The target is a Mut7-C RNAse domain-containing protein from Methanomicrobiales.

Target sequence: MSPRSTEQSPRRFLTDRMLGTLTRYLRFMGYDTMSANSLSPGNTREDTLLLDIASKDDRILLTRDRELARRGGAQAVYIASEDVMEQVRQVAPASGSSSPGSG

Starting minibinder: GPPIKLSAKQIRAAARRIHKKNPKFFLKDFLAYLDEIMKKGGEGSKPYRQLNYFINFLMPKYLN

Co-folded model of the target and the binder:
């Protein structure tokens, strides 16, 4: 996702079933976050469904599945860390990700 | 480095200040979650440590 300093719509997320705590924290921060846990379990094509939802509903798919993230391309972000705070930093960095030189 | 260890009272105060700066912060849900943590495991629990880290992450962004 390109960095933005304008009034672009806030990022909207779709998290896989393995990211329950991240989902909670993103929602606390005010991000519109949908969880795969809201979907019926046992769907053998859940990965394809998640990619379809992310694309059609304009959400960034967050997943711990490396292959799913690769399939999603620009619409997906691979979440490697098991530490929820590293996960938050990865997808919801502080405003102005680079520090200005004026102190 | 490790986050600053905050008491539950301090976390609630920080959350209220964050909400004042960012009205989209889900304050009621956050406070309810902290209350649940305090009832089940208290300040020594893993969910408390995670929430403490989370607040420490937000404080510079919203309270500077």
């Amino acid at each position: 996702m390109s960095p933005r300093s304008t009034e672009q719509s806030p990022r909207r997320f779709l998290t896989d079933r393995m990211l329950g705590t991240l989902t909670r924290y993103l929602r606390f921060m005010g991000y519109d976050t949908m969880s795969a846990n809201s979907l019926s379990p046992g769907n053998t094509r859940e990965d394809t469904l998640l990619l379809d939802i992310a694309s059609k509903d304009d959400r960034i798919l967050l997943t711990r599945d490396r292959e799913l993230a690769r399939r999603g391309g620009a619409q997906a972000v691979y979440i490697a860390s098991e530490d929820v705070m590293e996960q938050v930093r990865q997808v919801a960095p502080a405003s102005g990700s680079s520090s200005p030189g004026s102190g | 480095g490790p986050p600053i260890k905050l008491s539950a009272k301090q976390i609630r105060a920080a959350a209220r200040r964050i909400h004042k700066k960012n009205p989209k912060f889900f304050l009621k849900d956050f406070l309810a979650y902290l209350d649940e943590i305090m009832k089940k495991g208290g300040e020594g629990s893993k969910p408390y440590r995670q929430l403490n880290y989370f607040i420490n992450f937000l404080m510079p962004k919203y309270l500077n």

Every structure here, and every verdict on whether binding improves, worsens or holds, is computed rather than measured.

The first mutant has leucine in place of binder residues Tyr33, Gln50 and Phe54. Tyr33 lies against target Arg24 and Phe28, Gln50 against Val84, and Phe54 among Tyr25, Phe28, Met29 and Met85. Predicted affinity falls sharply from the reference, for now the starting design. No reliable binding arrangement emerges, perhaps because leucines cannot fill the space the aromatic rings leave.

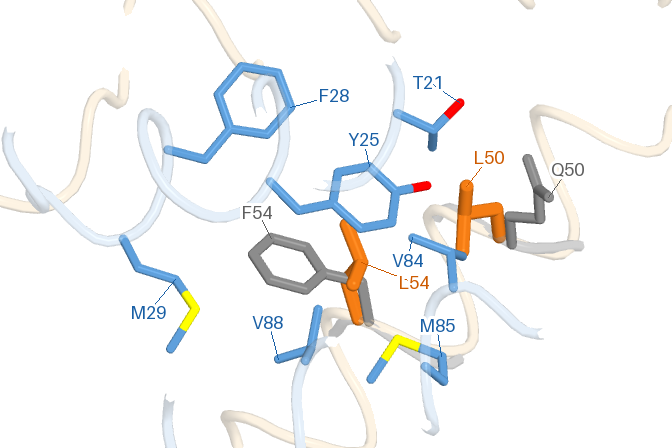
Leucine at 54 and 50, overlaid on the reference pose near target Tyr25, Phe28 and Val84 (old side chains gray, new orange, target blue). Only one of the repeated predictions is pictured each time, with dashes for its possible hydrogen bonds; the text counts only contacts that most of the models share.

Next come threonine in place of Phe26, aspartate in place of Tyr33 and glutamate in place of Pro47. Phe26, in a loop, contacts target Arg27 and Phe28; Pro47 grazes target Tyr25. The mutant underperforms in silico. Thr26 hydrogen-bonds to the target's Arg27 backbone and Asp33 forms a salt bridge with its Arg24, but these polar gains apparently do not repay the lost packing.

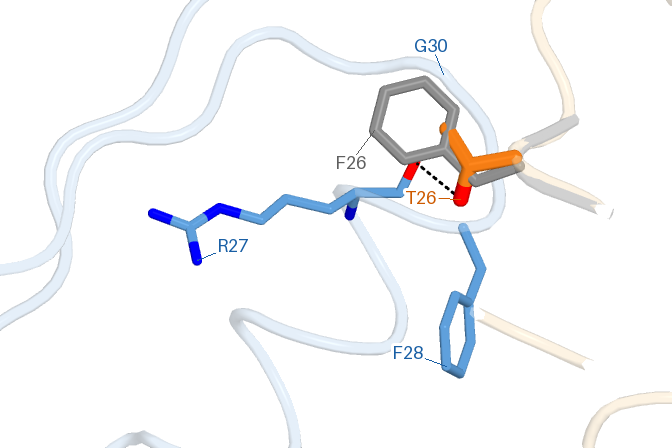
Threonine at 26, with target Arg27 and Phe28.

Phenylalanine goes in place of Lys24 and Tyr53, leucine in place of Phe30, and histidine in place of Leu51. On the target, Lys24 skims Phe28 through Gly30, Phe30 meets Phe28, Tyr53 meets Met85, and Leu51 rests on Tyr25 with a backbone hydrogen bond. The calculation strongly disfavors the combination. His51 loses that bond and binder Phe26 loses its packing, probably outweighing Phe53's new contact with target Arg89.

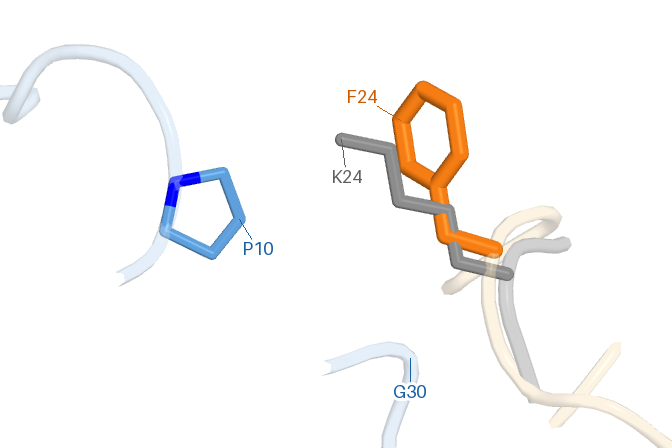
Phenylalanine at 24, with target Pro10 and Gly30.

Another mutant carries arginine in place of Tyr33, phenylalanine in place of Tyr53 and histidine in place of Lys61, which brushes target Ala94. It is predicted to weaken binding greatly, and the model finds no dependable placement. Arg33 would put a positive charge beside target Arg24, a plausible source of repulsion.

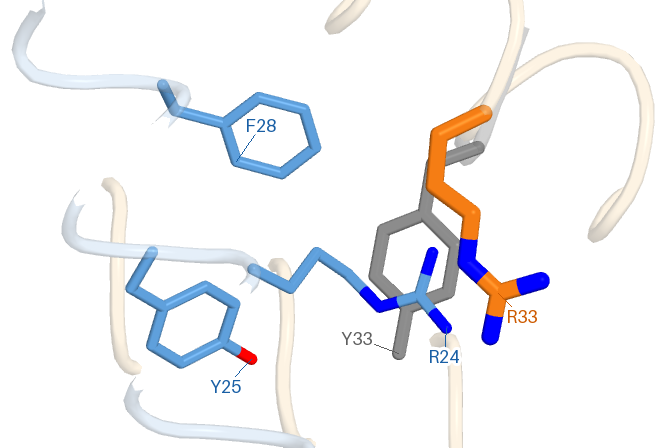
Arginine at 33, with target Arg24, Tyr25 and Phe28.

Asparagine in place of Asp29, a helix 2 residue touching target Phe28, comes with isoleucine in place of Leu51 and leucine in place of Phe54. Predicted affinity drops steeply. Leu54 no longer reaches target Phe28, Asn29 hardly does, and Ile51 lacks the bond to target Tyr25. Phe54's ring may be needed to span this hydrophobic patch.

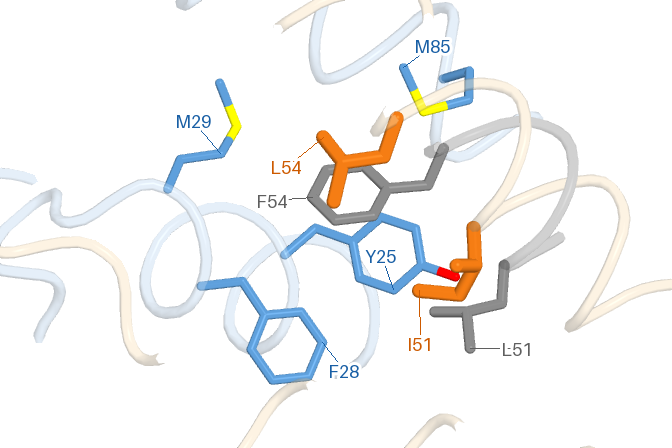
Leucine at 54 and isoleucine at 51, with target Tyr25, Phe28, Met29 and Met85.

The edits now are proline in place of Asn22, histidine in place of Tyr53, leucine in place of Phe57 and valine in place of Leu58. Asn22 grazes target Met29, Leu58 sits against it, and Phe57 covers target Met85, Val88 and Arg89. The mutant underperforms badly in silico, with no credible docked structure. Shrinking neighboring side chains on helix 3 may leave too little hydrophobic surface.

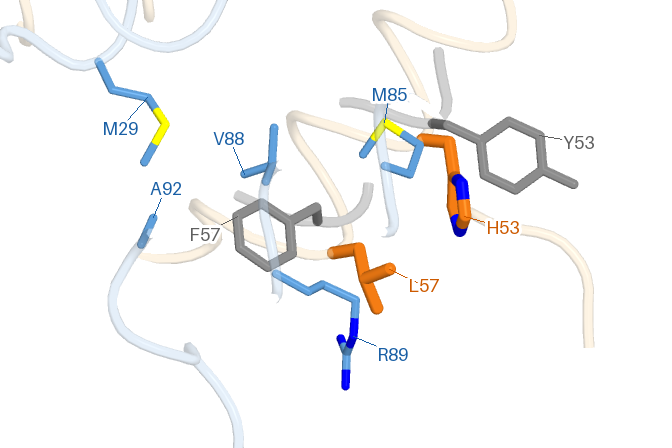
Leucine at 57 and histidine at 53, with target Met85, Val88 and Arg89.

Arginine in place of Lys24 accompanies three helix 3 edits: alanine in place of Gln50, tyrosine in place of Leu51 and isoleucine in place of Tyr53. The last three positions face target Val84, Tyr25 and Met85, respectively. The calculation disfavors this mutant. Tyr51 reaches target Phe28 but gives up the bond to Tyr25, and Ala50 leaves Val84, so helix 3 may be less well seated.

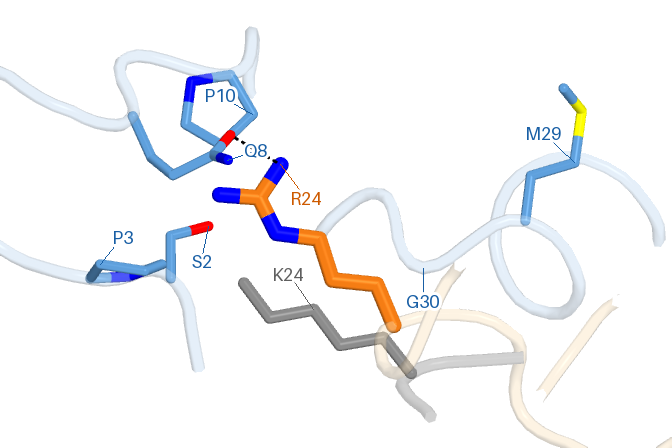
Arginine at 24, with target Pro10, Met29 and Gly30.

Leucine in place of Phe30, valine in place of Leu51 and methionine in place of Leu58 alter the contacts with target Phe28, Tyr25 and Met29. These edits are predicted to destabilize the complex severely. The binder shifts, and although Met58 extends to target Met85 and Val88, Val51 makes no lasting contact. A short, branched valine may be unable to hold target Tyr25.

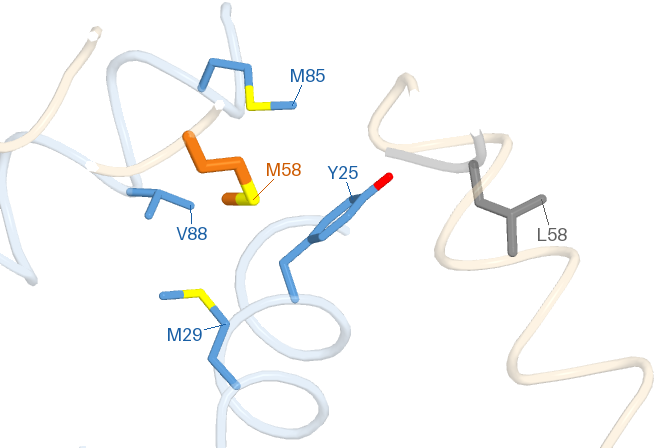
Methionine at 58, with the old binder overlaid on the new pose, near target Met29, Met85 and Val88.

This mutant has serine in place of Asn22, aspartate in place of Lys24, proline in place of Phe26 and glutamate in place of Gln50. The first three are loop positions near target Arg27 through Gly30, and the last touches Val84. Predicted affinity is essentially unchanged, and the reference stays. The binder repositions: Pro26 still touches target Phe28 but, lacking an amide hydrogen, loses the backbone bond to it, while Phe57 leaves target Met85 and Val88. The contacts do not explain why these losses are tolerated.

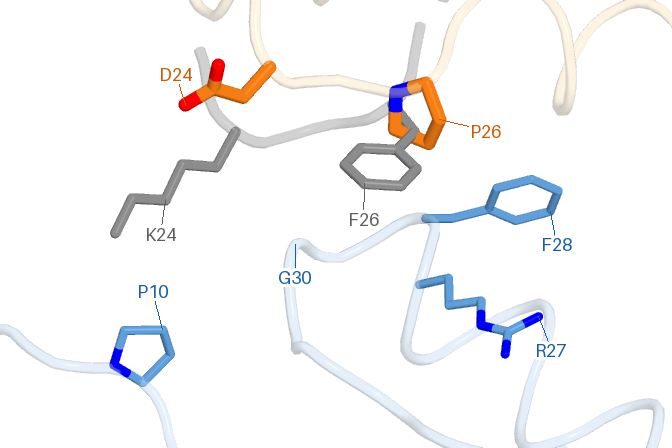
Proline at 26 and aspartate at 24, with target Arg27, Phe28 and Gly30.

Tyrosine goes in place of Phe26 and Phe30, both beside target Phe28, with phenylalanine in place of Leu51 and tryptophan in place of Tyr53. Binding is predicted to weaken greatly. The tyrosines keep the old contacts, but Phe51 loses the bond to target Tyr25. Trp53 occupies target Met85 and Arg89 while Phe57 loses both, suggesting crowding.

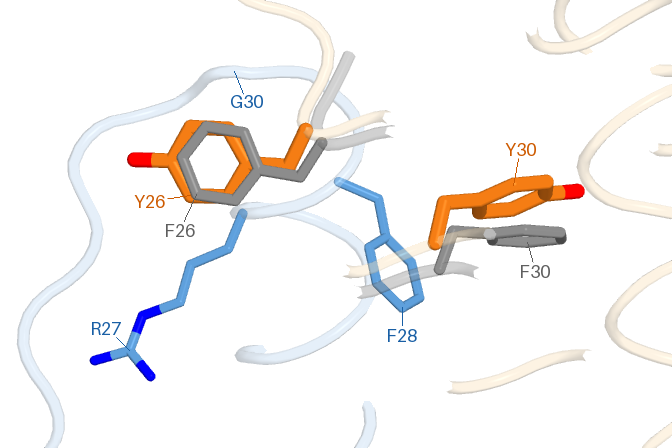
Tyrosine at 26 and 30, with target Arg27 and Phe28.

Aspartate in place of Lys24 and lysine in place of Phe26 alter the loop beside target Phe28. They come with histidine in place of Tyr53, at target Met85, and glutamine in place of Asn56, which has no stable target contact. The mutant outperforms the reference in silico and replaces it. Lys26 keeps its backbone bond and contact with target Phe28, and His53 still meets Met85, so neither position seems to need its original ring. No new contact explains the gain.

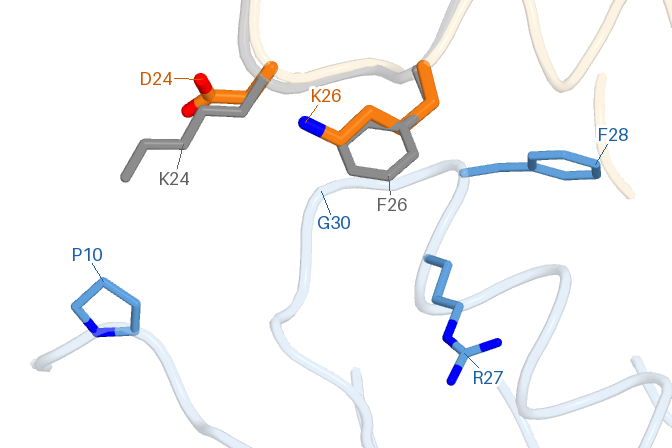
Lysine at 26 and aspartate at 24, with target Arg27, Phe28 and Gly30.

On this new reference, tryptophan goes in place of Phe25, Gln50 and Lys61. Phe25 touches target Phe28, Gln50 touches Val84, and Lys61 skims Ala94 and Ser95. Predicted affinity plunges, and no trustworthy complex is found. The bulky indole rings may not fit.

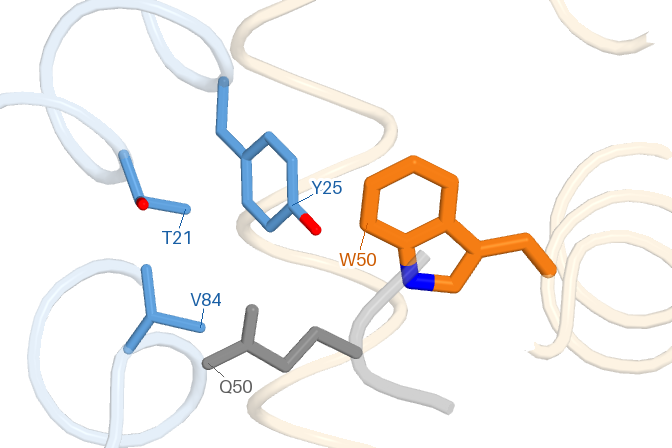
Tryptophan at 50, overlaid on the reference pose near target Thr21, Tyr25 and Val84.

Asparagine in place of Lys26 and leucine in place of Pro47 join glutamine in place of Phe57, the ring over target Met85, Val88 and Arg89. The edits are predicted to destabilize the complex. Asn26 adds a bond to the target's Arg27 backbone, but Gln57 loses Val88. A polar amide probably suits that hydrophobic spot poorly.

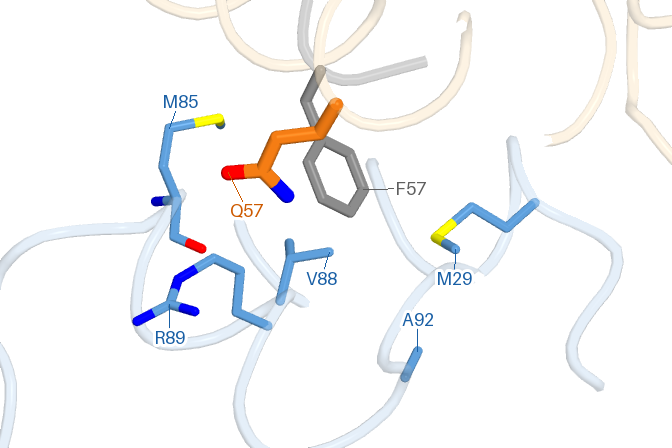
Glutamine at 57, with target Met85, Val88 and Arg89.

The next mutant has leucine in place of Pro3, serine in place of Asn22 and alanine in place of Pro60. Only Asn22 reaches the target, lightly, at Met29. The calculation favors it, and it becomes the reference. None of the new residues holds a target contact, yet His53 gains a hydrogen bond to target Arg89 and Lys61 gains one to the target's Pro93 backbone. Removing a proline may let helix 3 settle better, though that edit is not tested alone.

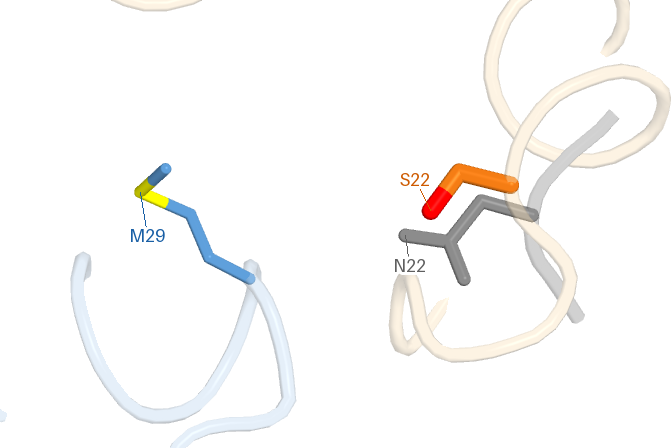
Serine at 22, with target Met29.

Tyrosine in place of Asp29, aspartate in place of His53, tryptophan in place of Phe57 and isoleucine in place of Leu58 follow. The old residues touch target Phe28, Met29 and the Met85 to Arg89 stretch. Predicted affinity falls. Trp57 adds contact with target Met29, but Asp53 scarcely reaches Met85 and makes no bond to Arg89 despite its opposite charge, a likely cost.

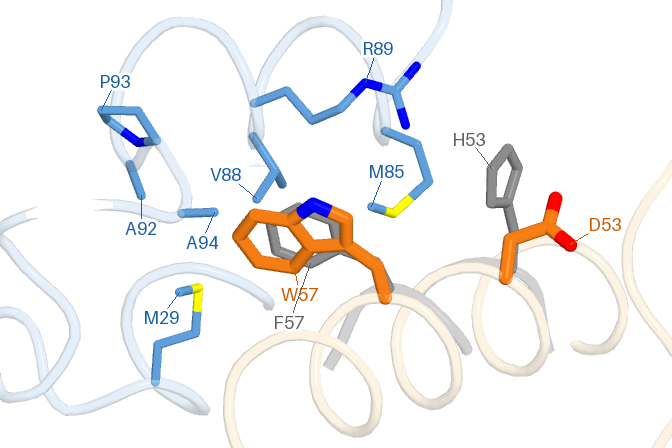
Tryptophan at 57 and aspartate at 53, with target Met29, Met85 and Arg89.

Asparagine goes in place of Asp24 and Phe54, phenylalanine in place of Leu51, and tyrosine in place of Phe57. Asp24 only skims the target, while the others cover its hydrophobic patch from Tyr25 across to Val88. The calculation heavily disfavors the result. Asn54 hydrogen-bonds to target Tyr25 but abandons Phe28 and Met29, Tyr57 keeps only Met85, and His53 disengages. A small polar residue seems a poor substitute for the central ring.

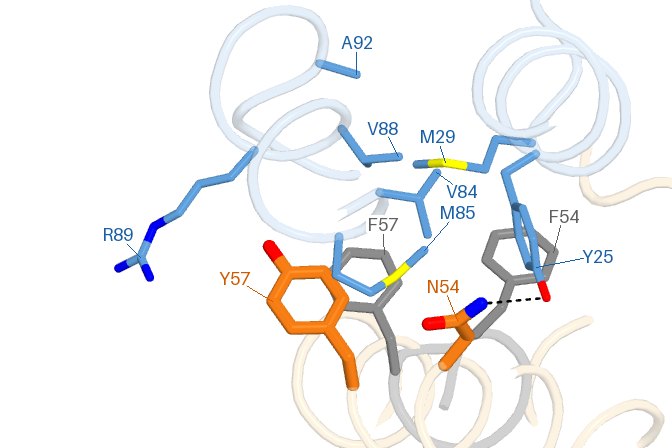
Asparagine at 54 and tyrosine at 57, with target Tyr25, Met29 and Met85.

Glutamate in place of Asp24 comes with lysine in place of Phe25 and Asp29, both of which lean on target Phe28. The mutant is predicted to weaken binding drastically. All three positions lose touch with the target, and the backbone bonds from Lys26 to target Phe28 and Gln50 to target Tyr25 disappear. Added positive charge near target Arg24 and Arg27, or loss of the Phe25 ring, could be responsible.

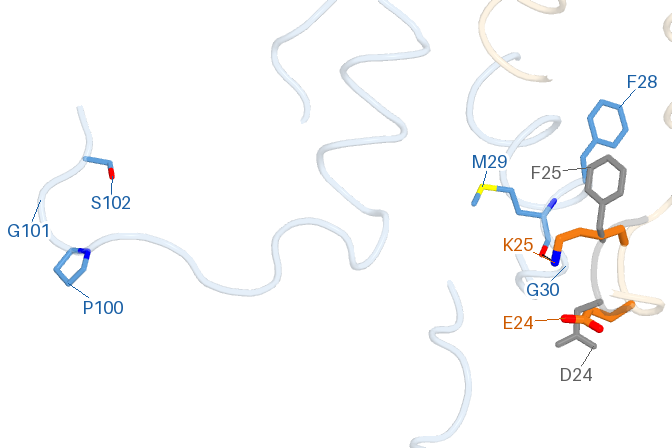
Glutamate at 24 and lysine at 25, with target Phe28, Met29 and Gly30.

The best design overall carries Leu3, Ser22, Asp24, Lys26, His53, Gln56 and Ala60. It far outperforms the start in silico, with a confidently modelled interface.

Final sequence: GPLIKLSAKQIRAAARRIHKKSPDFKLKDFLAYLDEIMKKGGEGSKPYRQLNHFIQFLMAKYLN

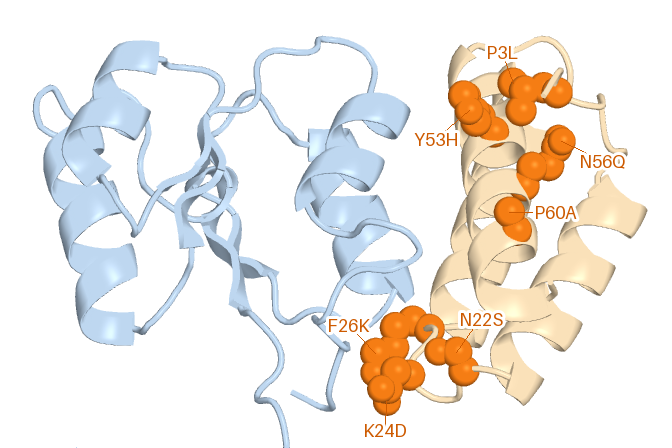
The final complex, target pale blue and binder pale orange, with side chains that differ from the start as orange spheres.

Because the edits come in groups, preferences at single positions remain inferences. The predictions favor surrounding target Phe28 with binder Phe25, Phe30 and Tyr33, supported by Asp29 and a backbone bond from position 26, where lysine serves. On helix 3 they favor Phe54 across target Tyr25, Phe28, Met29 and Met85, with Leu51 at Tyr25, Phe57 over Met85, Val88 and Arg89, and Leu58 at Met29. At the edges, the favored design has hydrogen bonds from Gln50 to target Tyr25, His53 to target Arg89, and Lys61 to the target's Pro93 and Ala94 backbone, along with alanine instead of proline at 60.

The predictions argue against smaller or polar residues at 54 and 57, replacing Leu51 or Tyr33, extra bulk along helix 3, and positive charge at 25, 29 or 33. Polar contacts appear to help when they add to the hydrophobic core, and seem not to compensate for losing part of it.